The target is a GAF domain-containing protein from Bacillaceae.

Target sequence: MKKSDFLDGLRLEIGLAYDYAENKDDFMVRVLKTIHAINKKKVILTIHSYNQGEYTLSYALGMKGLSKEEEELGRGFLFINRLKAVTYVRKNRDHVLFLPLYEEGEAAYVITIKLIGIDYEFTKQDMIFADELIHFIESKRSSF

Starting nanobody, numbered sequentially along the chain: EVQLVESGGGLVQAGGSLRLSCVASGITISGKNMAWYRQPPGNERDWVATIIFGYIIYADSVKGRFTVSRDNAKNTLYLQMNSLEPEDTATYYCWDDKNKIWGQGTLVTVSS

Predicted structure:
């Protein structure tokens, strides 16, 4: 399967997640399940959301138990680092994408995608796609 | 008592290098969410870099010039600053997210 076919399929699946979602929170859960299904053994996903003046873990997929590292990455990163765009970091073969979701000019949520034991690096095209994907998610979410 | 003590600041010419140290006492920094900030004269503190669990993220203005590292045996966080520019002039602070504490700061002055 070529990368472009995979990415088009992912966008379609997220559109379907929107069509079936009951509300914003249900939509986000469906989005995470769609992304997780790509490779359940190598993908860990979290959402941290802004509640009552702080960012807290709202949802997680892809683990037998969430490690302290995975729980803290999204919260600590948002609190200290004023993310404006999709951000990629690497530690050895582990890759982390931070996808901030904006509502009314503020990062209301962060999706964290950790990819475990992956030998290749993300390209500029992958980052452009991730940015397009987060904007697509934002657009659908704002329609609720 | 919990303390963060920065050192290594000083006067340096543009293009030069400095290494800042942040020595922690009363807490263990290994694996902790820590950051470097800087406060230019007469301005608010600006974020410089963050380290959490070995993942390091830099502000765009310093990316490629500054490097963060951590020596767990010495309980010390480092900021290596290369290719310094006059705009890097500031008091530099380290910060520990868990305990919400700042160090006292160390002044870096970059002359043209």

All structures and binding effects described here are computed predictions, not measurements.

## Variant 1

Problem: Does Y55R+I57R, in the nanobody's CDR2, do anything to predicted binding at all?

Solution: Yes, it weakens it. Two hydrophobic side chains become positively charged, but neither the starting design nor the variant docks reliably, so contacts cannot explain the loss. The starting design remains the parent sequence.

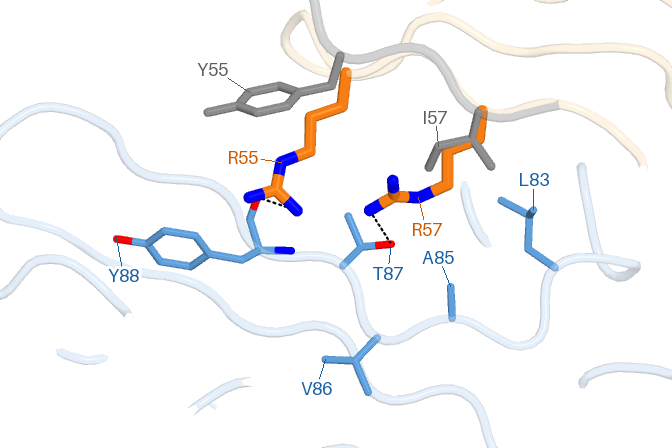
Y55R+I57R near target L83, V86 and Y88, with the old binder laid onto the new pose, old side chains gray, new ones orange and target residues blue. Throughout, dashed lines are the polar contacts of just the one model drawn; a bond that most other predictions lack is treated as absent in the text.

## Variant 2

Problem: Does predicted binding get worse or better with F53Y in CDR2?

Solution: Most likely neither. The tyrosine, which adds only a hydroxyl, lies against the target's helical E69 and E72, and its backbone hydrogen-bonds to target K91. These contacts bring no clear advantage over the unplaced parent sequence, which stays.

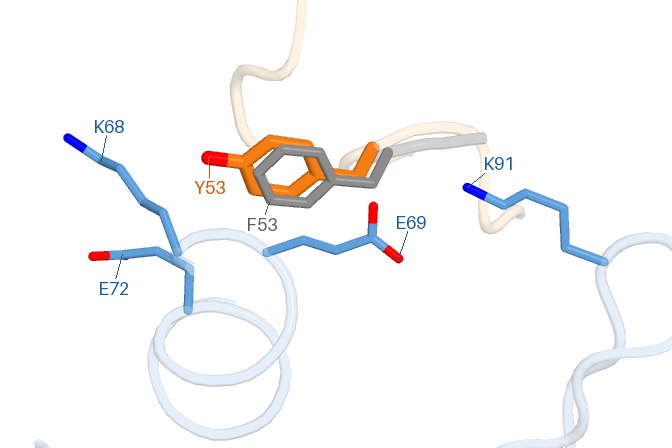
F53Y beside target E69, E72 and K91.

## Variant 3

Problem: Does Y55Q+I57W leave predicted binding intact?

Solution: No, it impairs it. Nanobody position 55 loses its ring and position 57 gains a bulky one. With neither design convincingly docked, the cause is unclear, and both replacements are dropped.

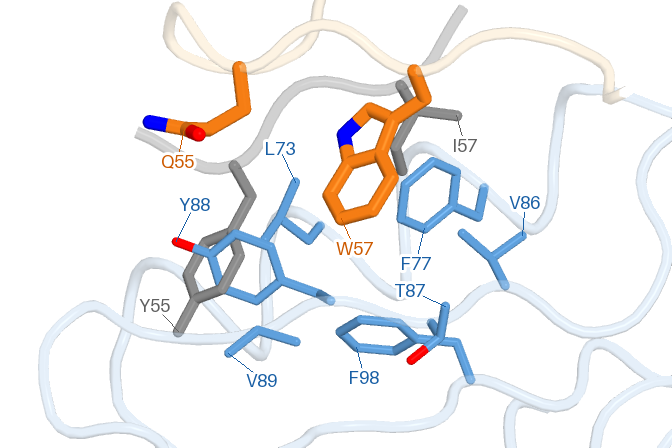
Y55Q+I57W near target L73, F77, V89 and F98.

## Variant 4

Problem: Does N33S+F53R+D97P, spanning all three CDRs, change predicted binding at all?

Solution: Yes, it strengthens it greatly, and this becomes the parent sequence. The previously unplaced nanobody now has a defined pose. S33 in CDR1 grazes target G76, while P97 in CDR3 rests on target F79, a ring plausibly better suited to proline than to charged aspartate. R53 lies along the target's acidic E69 and E72, with a backbone hydrogen bond to K91. Y53 makes those same contacts in variant 2, hinting that the other replacements matter, though none is isolated.

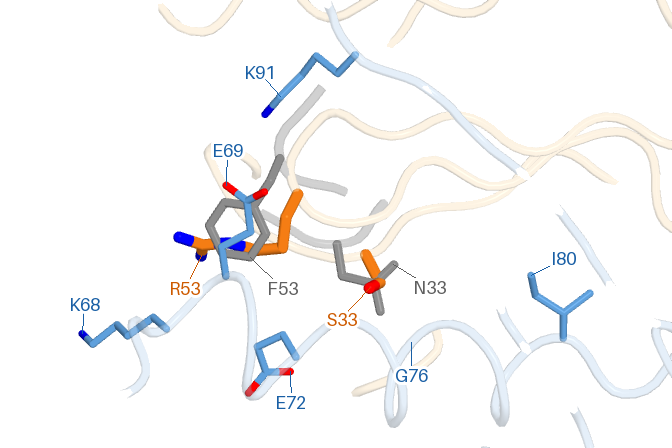
F53R and N33S with target E69, E72, G76 and K91.

## Variant 5

Problem: Can you tell whether predicted binding gets worse or better with Y55E+I56S?

Solution: Much worse, most likely. In the parent sequence, Y55 nestles among target L73 and the strand residues V89, R90, K91 and V96, whereas I56 only brushes V89. The variant loses its defined pose and is discarded. Putting a charge in place of the ring in this largely hydrophobic pocket is the likelier cause, although I56S may contribute.

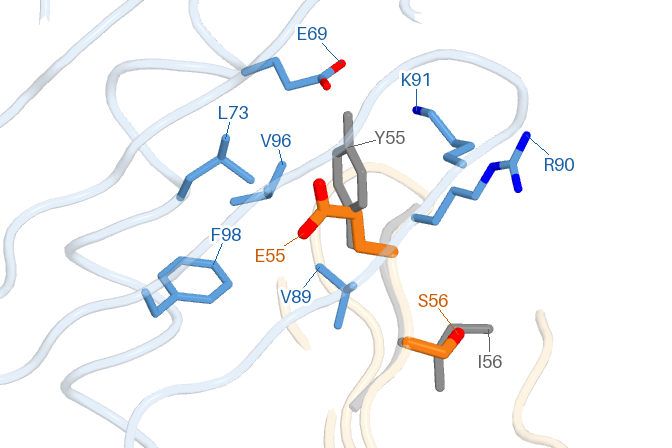
Y55E+I56S laid onto the earlier pose, near target L73, V89, K91 and V96.

## Variant 6

Problem: Does I52L+Y55H+I56V leave modelled binding intact?

Solution: No, it impairs it severely, and the parent sequence stays. Nanobody I52, in CDR2, normally sits against the target's helical E72, L73, G76 and F77. Leucine branches differently, and histidine is smaller and more polar than the pocket-filling Y55. Either could explain why docking becomes unreliable, as the mild trim at peripheral position 56 seems less disruptive.

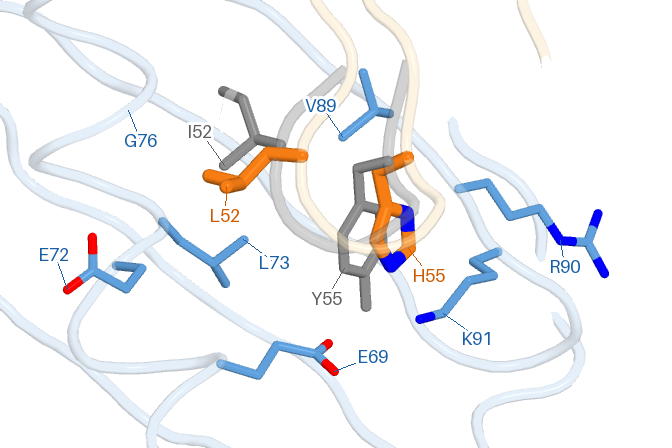
Y55H and I52L laid onto the earlier pose, near target E72, L73, G76 and V89.

## Variant 7

Problem: Does G54S, in CDR2, do anything to predicted binding?

Solution: Yes, it strengthens it. Glycine only skims target K91, but serine presses against it and hydrogen-bonds to both K91 and E69, with a further backbone bond to E69. A small hydroxyl side chain seems well suited to this gap between charged residues.

Nanobody R53 also gains contact with target K68. The gains apparently outweigh losing the salt bridge from nanobody D46 to target R82, and the contacts of Y55 with target R90 and I57 with target T87. This is the new parent sequence.

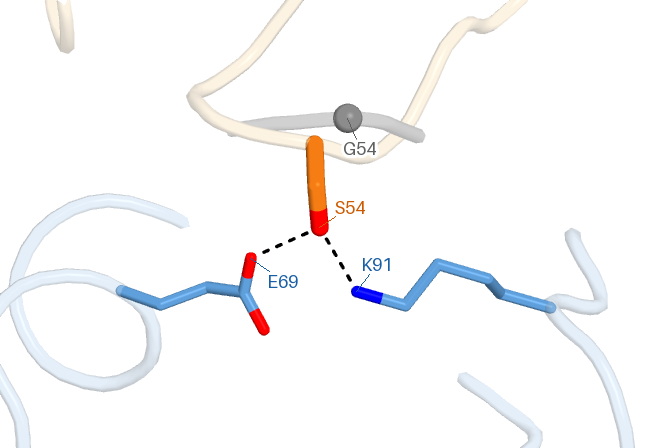
G54S with target E69 and K91.

## Variant 8

Problem: Is binding expected to get worse or better with R53K+Y55F?

Solution: Much worse, most likely. Before the change, R53 runs along target K68, E69 and E72, and Y55 touches target E69, L73, V89, K91 and V96. Afterwards, no dependable pose remains. Lysine keeps the charge and phenylalanine the ring, so arginine's flat tip or tyrosine's hydroxyl may matter, but the pair cannot tell us which. Neither is kept.

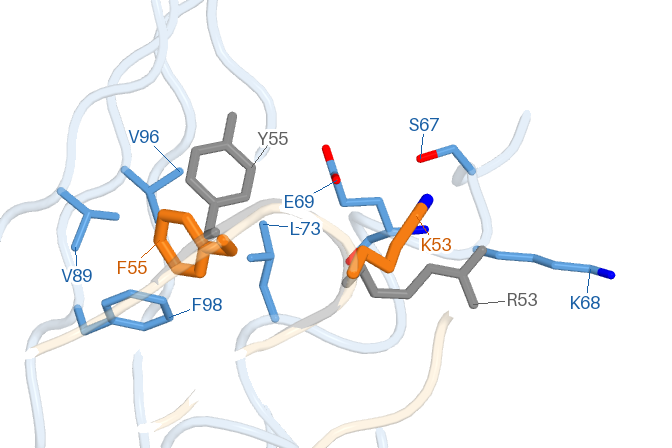
Y55F+R53K laid onto the earlier pose, near target K68, E69, L73 and V96.

## Variant 9

Problem: Does I52L+I56W+I57L leave predicted binding intact?

Solution: No, it impairs it badly, so the parent sequence stands. I52 had fitted against the target helix around G76, I56 had grazed target V89, and I57 had rested on the target's strand residues V89 and F98. The variant cannot be placed reliably. All three positions remain hydrophobic, suggesting that shape or bulk is the trouble.

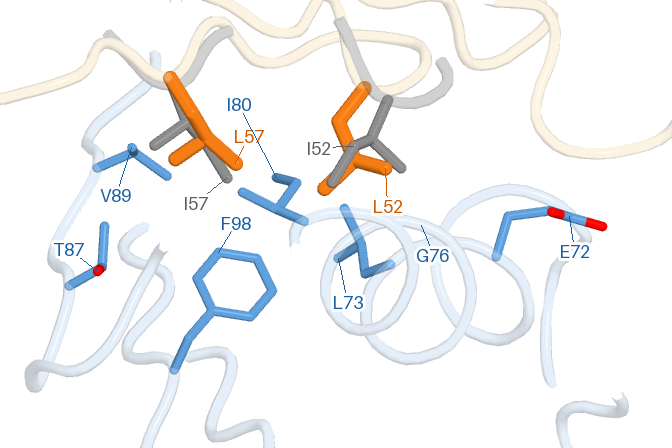
I52L and I57L near target L73, G76, V89 and F98.

## Variant 10

Problem: Does T50I+I57L, both in CDR2, affect predicted binding at all?

Solution: Yes, it weakens it greatly. Position 50 still touches target I80, but L57 meets target F77, L83 and V86 instead of V89 and F98, and the pose shifts. R53 gains a salt bridge to target E72, and Y55 reaches target Y88. However, S33 loses its hydrogen bond to target E72, I52 loses contact with E72, and R53 leaves target K68. The new contacts apparently do not compensate, and the variant is dropped.

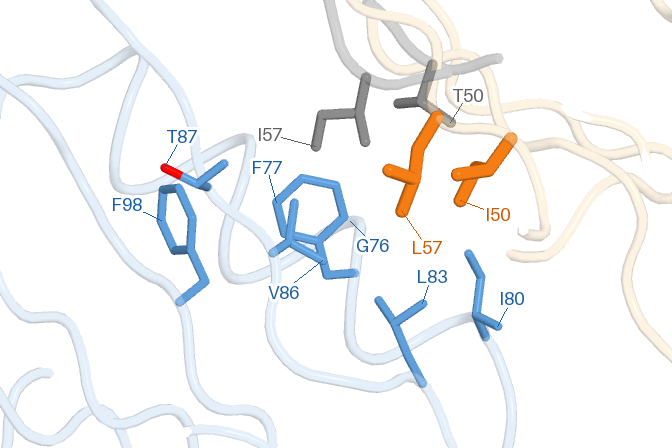
I57L+T50I with target F77, I80, L83 and V86.

## Variant 11

Problem: Can you tell whether S33D+R53D+S54T makes predicted binding worse or better?

Solution: Far worse, most likely. In the parent sequence, which stays, S33 hydrogen-bonds to target E72 and touches F79, R53 lies along target E69 and E72, and S54 bonds to target E69 and K91. The variant has no settled pose. Two aspartates facing the target's glutamates probably repel them, and threonine's extra methyl may crowd position 54.

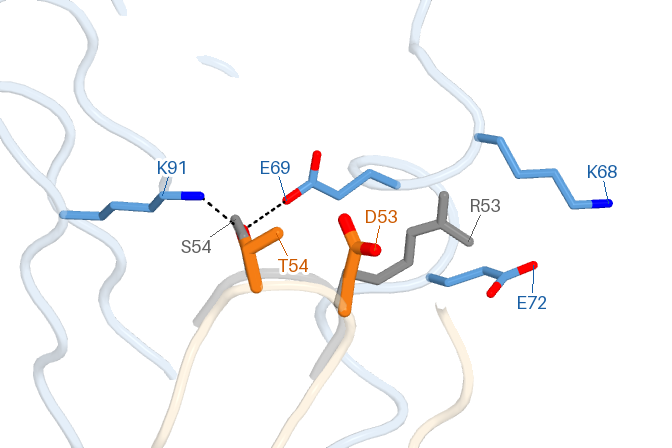
S54T and R53D near target K68, E69, E72 and K91.

## Variant 12

Problem: Does R53F+S54E+P97D leave computed binding intact?

Solution: No, it impairs it severely, and docking again becomes uncertain. Two replacements restore starting residues, removing the arginine beside target K68, E69 and E72 and the proline on target F79. The third swaps a hydrogen-bonding serine for a negative charge that may repel target E69. Their shares cannot be separated, and none is carried forward.

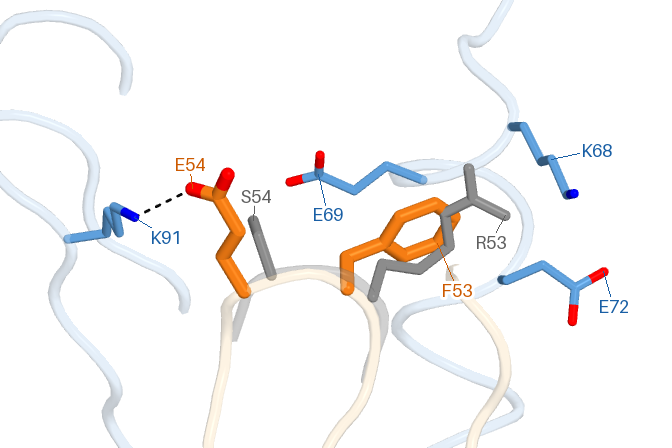
R53F and S54E near target K68, E69, E72 and K91.

## Variant 13

Problem: Does R53Y+I56V do anything to predicted binding at all?

Solution: Yes, it strengthens it, giving a new parent sequence. Y53 covers the same target residues as arginine, K68, E69 and E72, so a positive charge appears unnecessary here. Its ring may lie well along their aliphatic stems. V56, like isoleucine, only brushes target V89.

Nanobody I57 gains contacts with target F77, I80 and T87, while S54 gives up its hydrogen bonds to target E69. Better hydrophobic packing may explain the gain, but neither replacement can be credited alone.

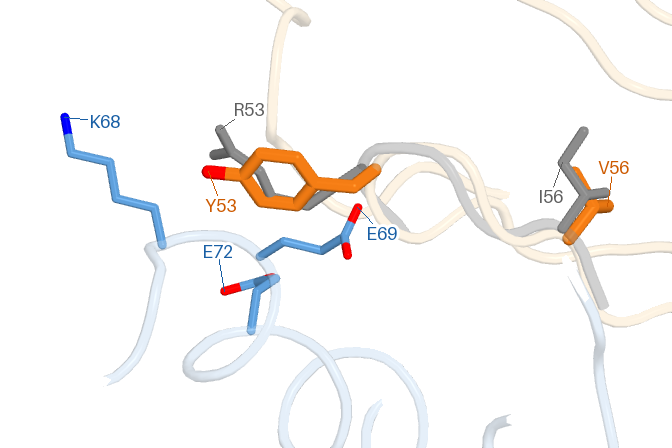
R53Y+I56V, with target K68, E69 and E72 drawn.

## Variant 14

Problem: Does predicted binding get worse or better with I52F+S54K?

Solution: Much worse, most likely. I52 had fitted against target E72, L73 and G76, and S54 against target K91. The variant no longer docks convincingly. Phenylalanine may be too large so close to the helix, and lysine brings bulk and like charge next to K91. The parent sequence stays.

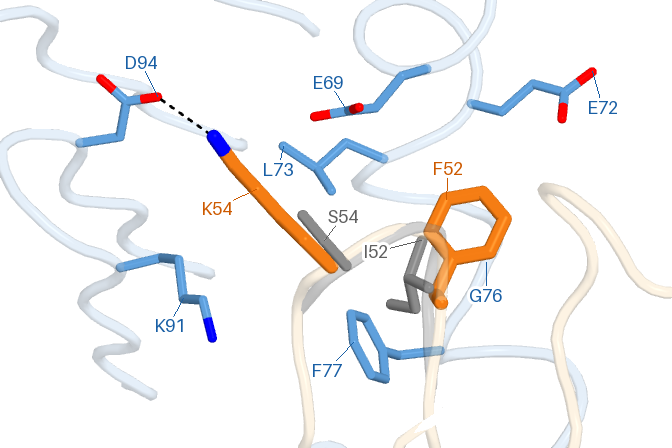
I52F+S54K near target E72, L73, G76 and K91.

## Variant 15

Problem: Does S33L+S54E+V56T leave predicted binding intact?

Solution: No, it impairs it greatly and leaves no reliable pose, so the variant is discarded. Leucine cannot make S33's hydrogen bond to target E72 and may crowd target F79. Glutamate enlarges position 54 beside target K91, and threonine makes the light touch on target V89 more polar. Any of these could contribute.

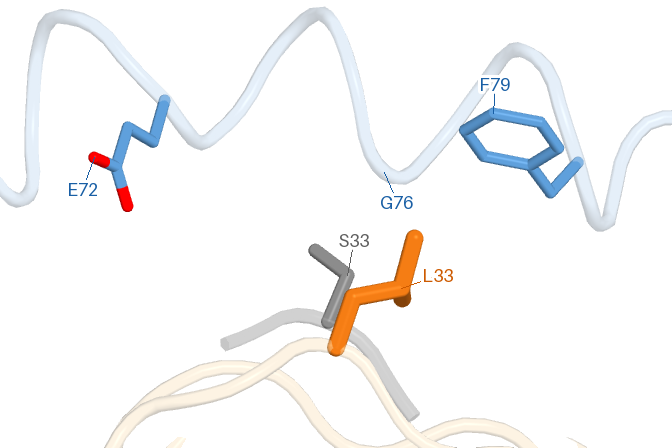
S33L near target E72, G76 and F79.

## What the predictions favor

The best design is variant 13, which carries N33S+F53Y+G54S+I56V+D97P and is predicted to bind far better than the start, with a well-defined interface.

Final sequence: EVQLVESGGGLVQAGGSLRLSCVASGITISGKSMAWYRQPPGNERDWVATIIYSYVIYADSVKGRFTVSRDNAKNTLYLQMNSLEPEDTATYYCWDPKNKIWGQGTLVTVSS

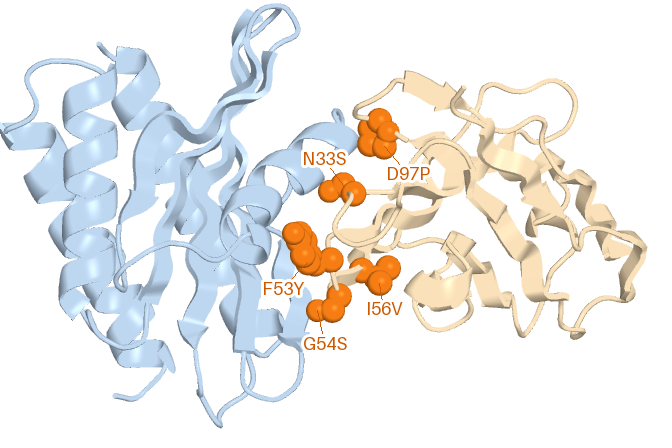
The final complex, with the target pale blue, the binder pale orange and side chains that differ from the start as orange spheres.

The predictions favor a binder whose CDR2 fits closely across the target's helices and strands. Nanobody Y55 fills the pocket around target L73, V89, K91 and V96. Isoleucine suits position 52, against target L73 and G76, and position 57, against target F77, I80, T87 and F98. Nanobody T50 and framework W47 also cover target I80, with W47 reaching L83.

Around this core, the favored residues are tyrosine or arginine at 53 along target K68, E69 and E72, a small serine at 54 beside target K91, a serine at 33 bonding to target E72, and proline at 97 on target F79. Position 56 contributes little contact and accepts valine.

The predictions argue against acidic side chains facing target E69 and E72, anything larger than serine at 33 or 54, and even conservative replacements of I52, Y55 or I57. These cautions all come from combined replacements, so each is an inference.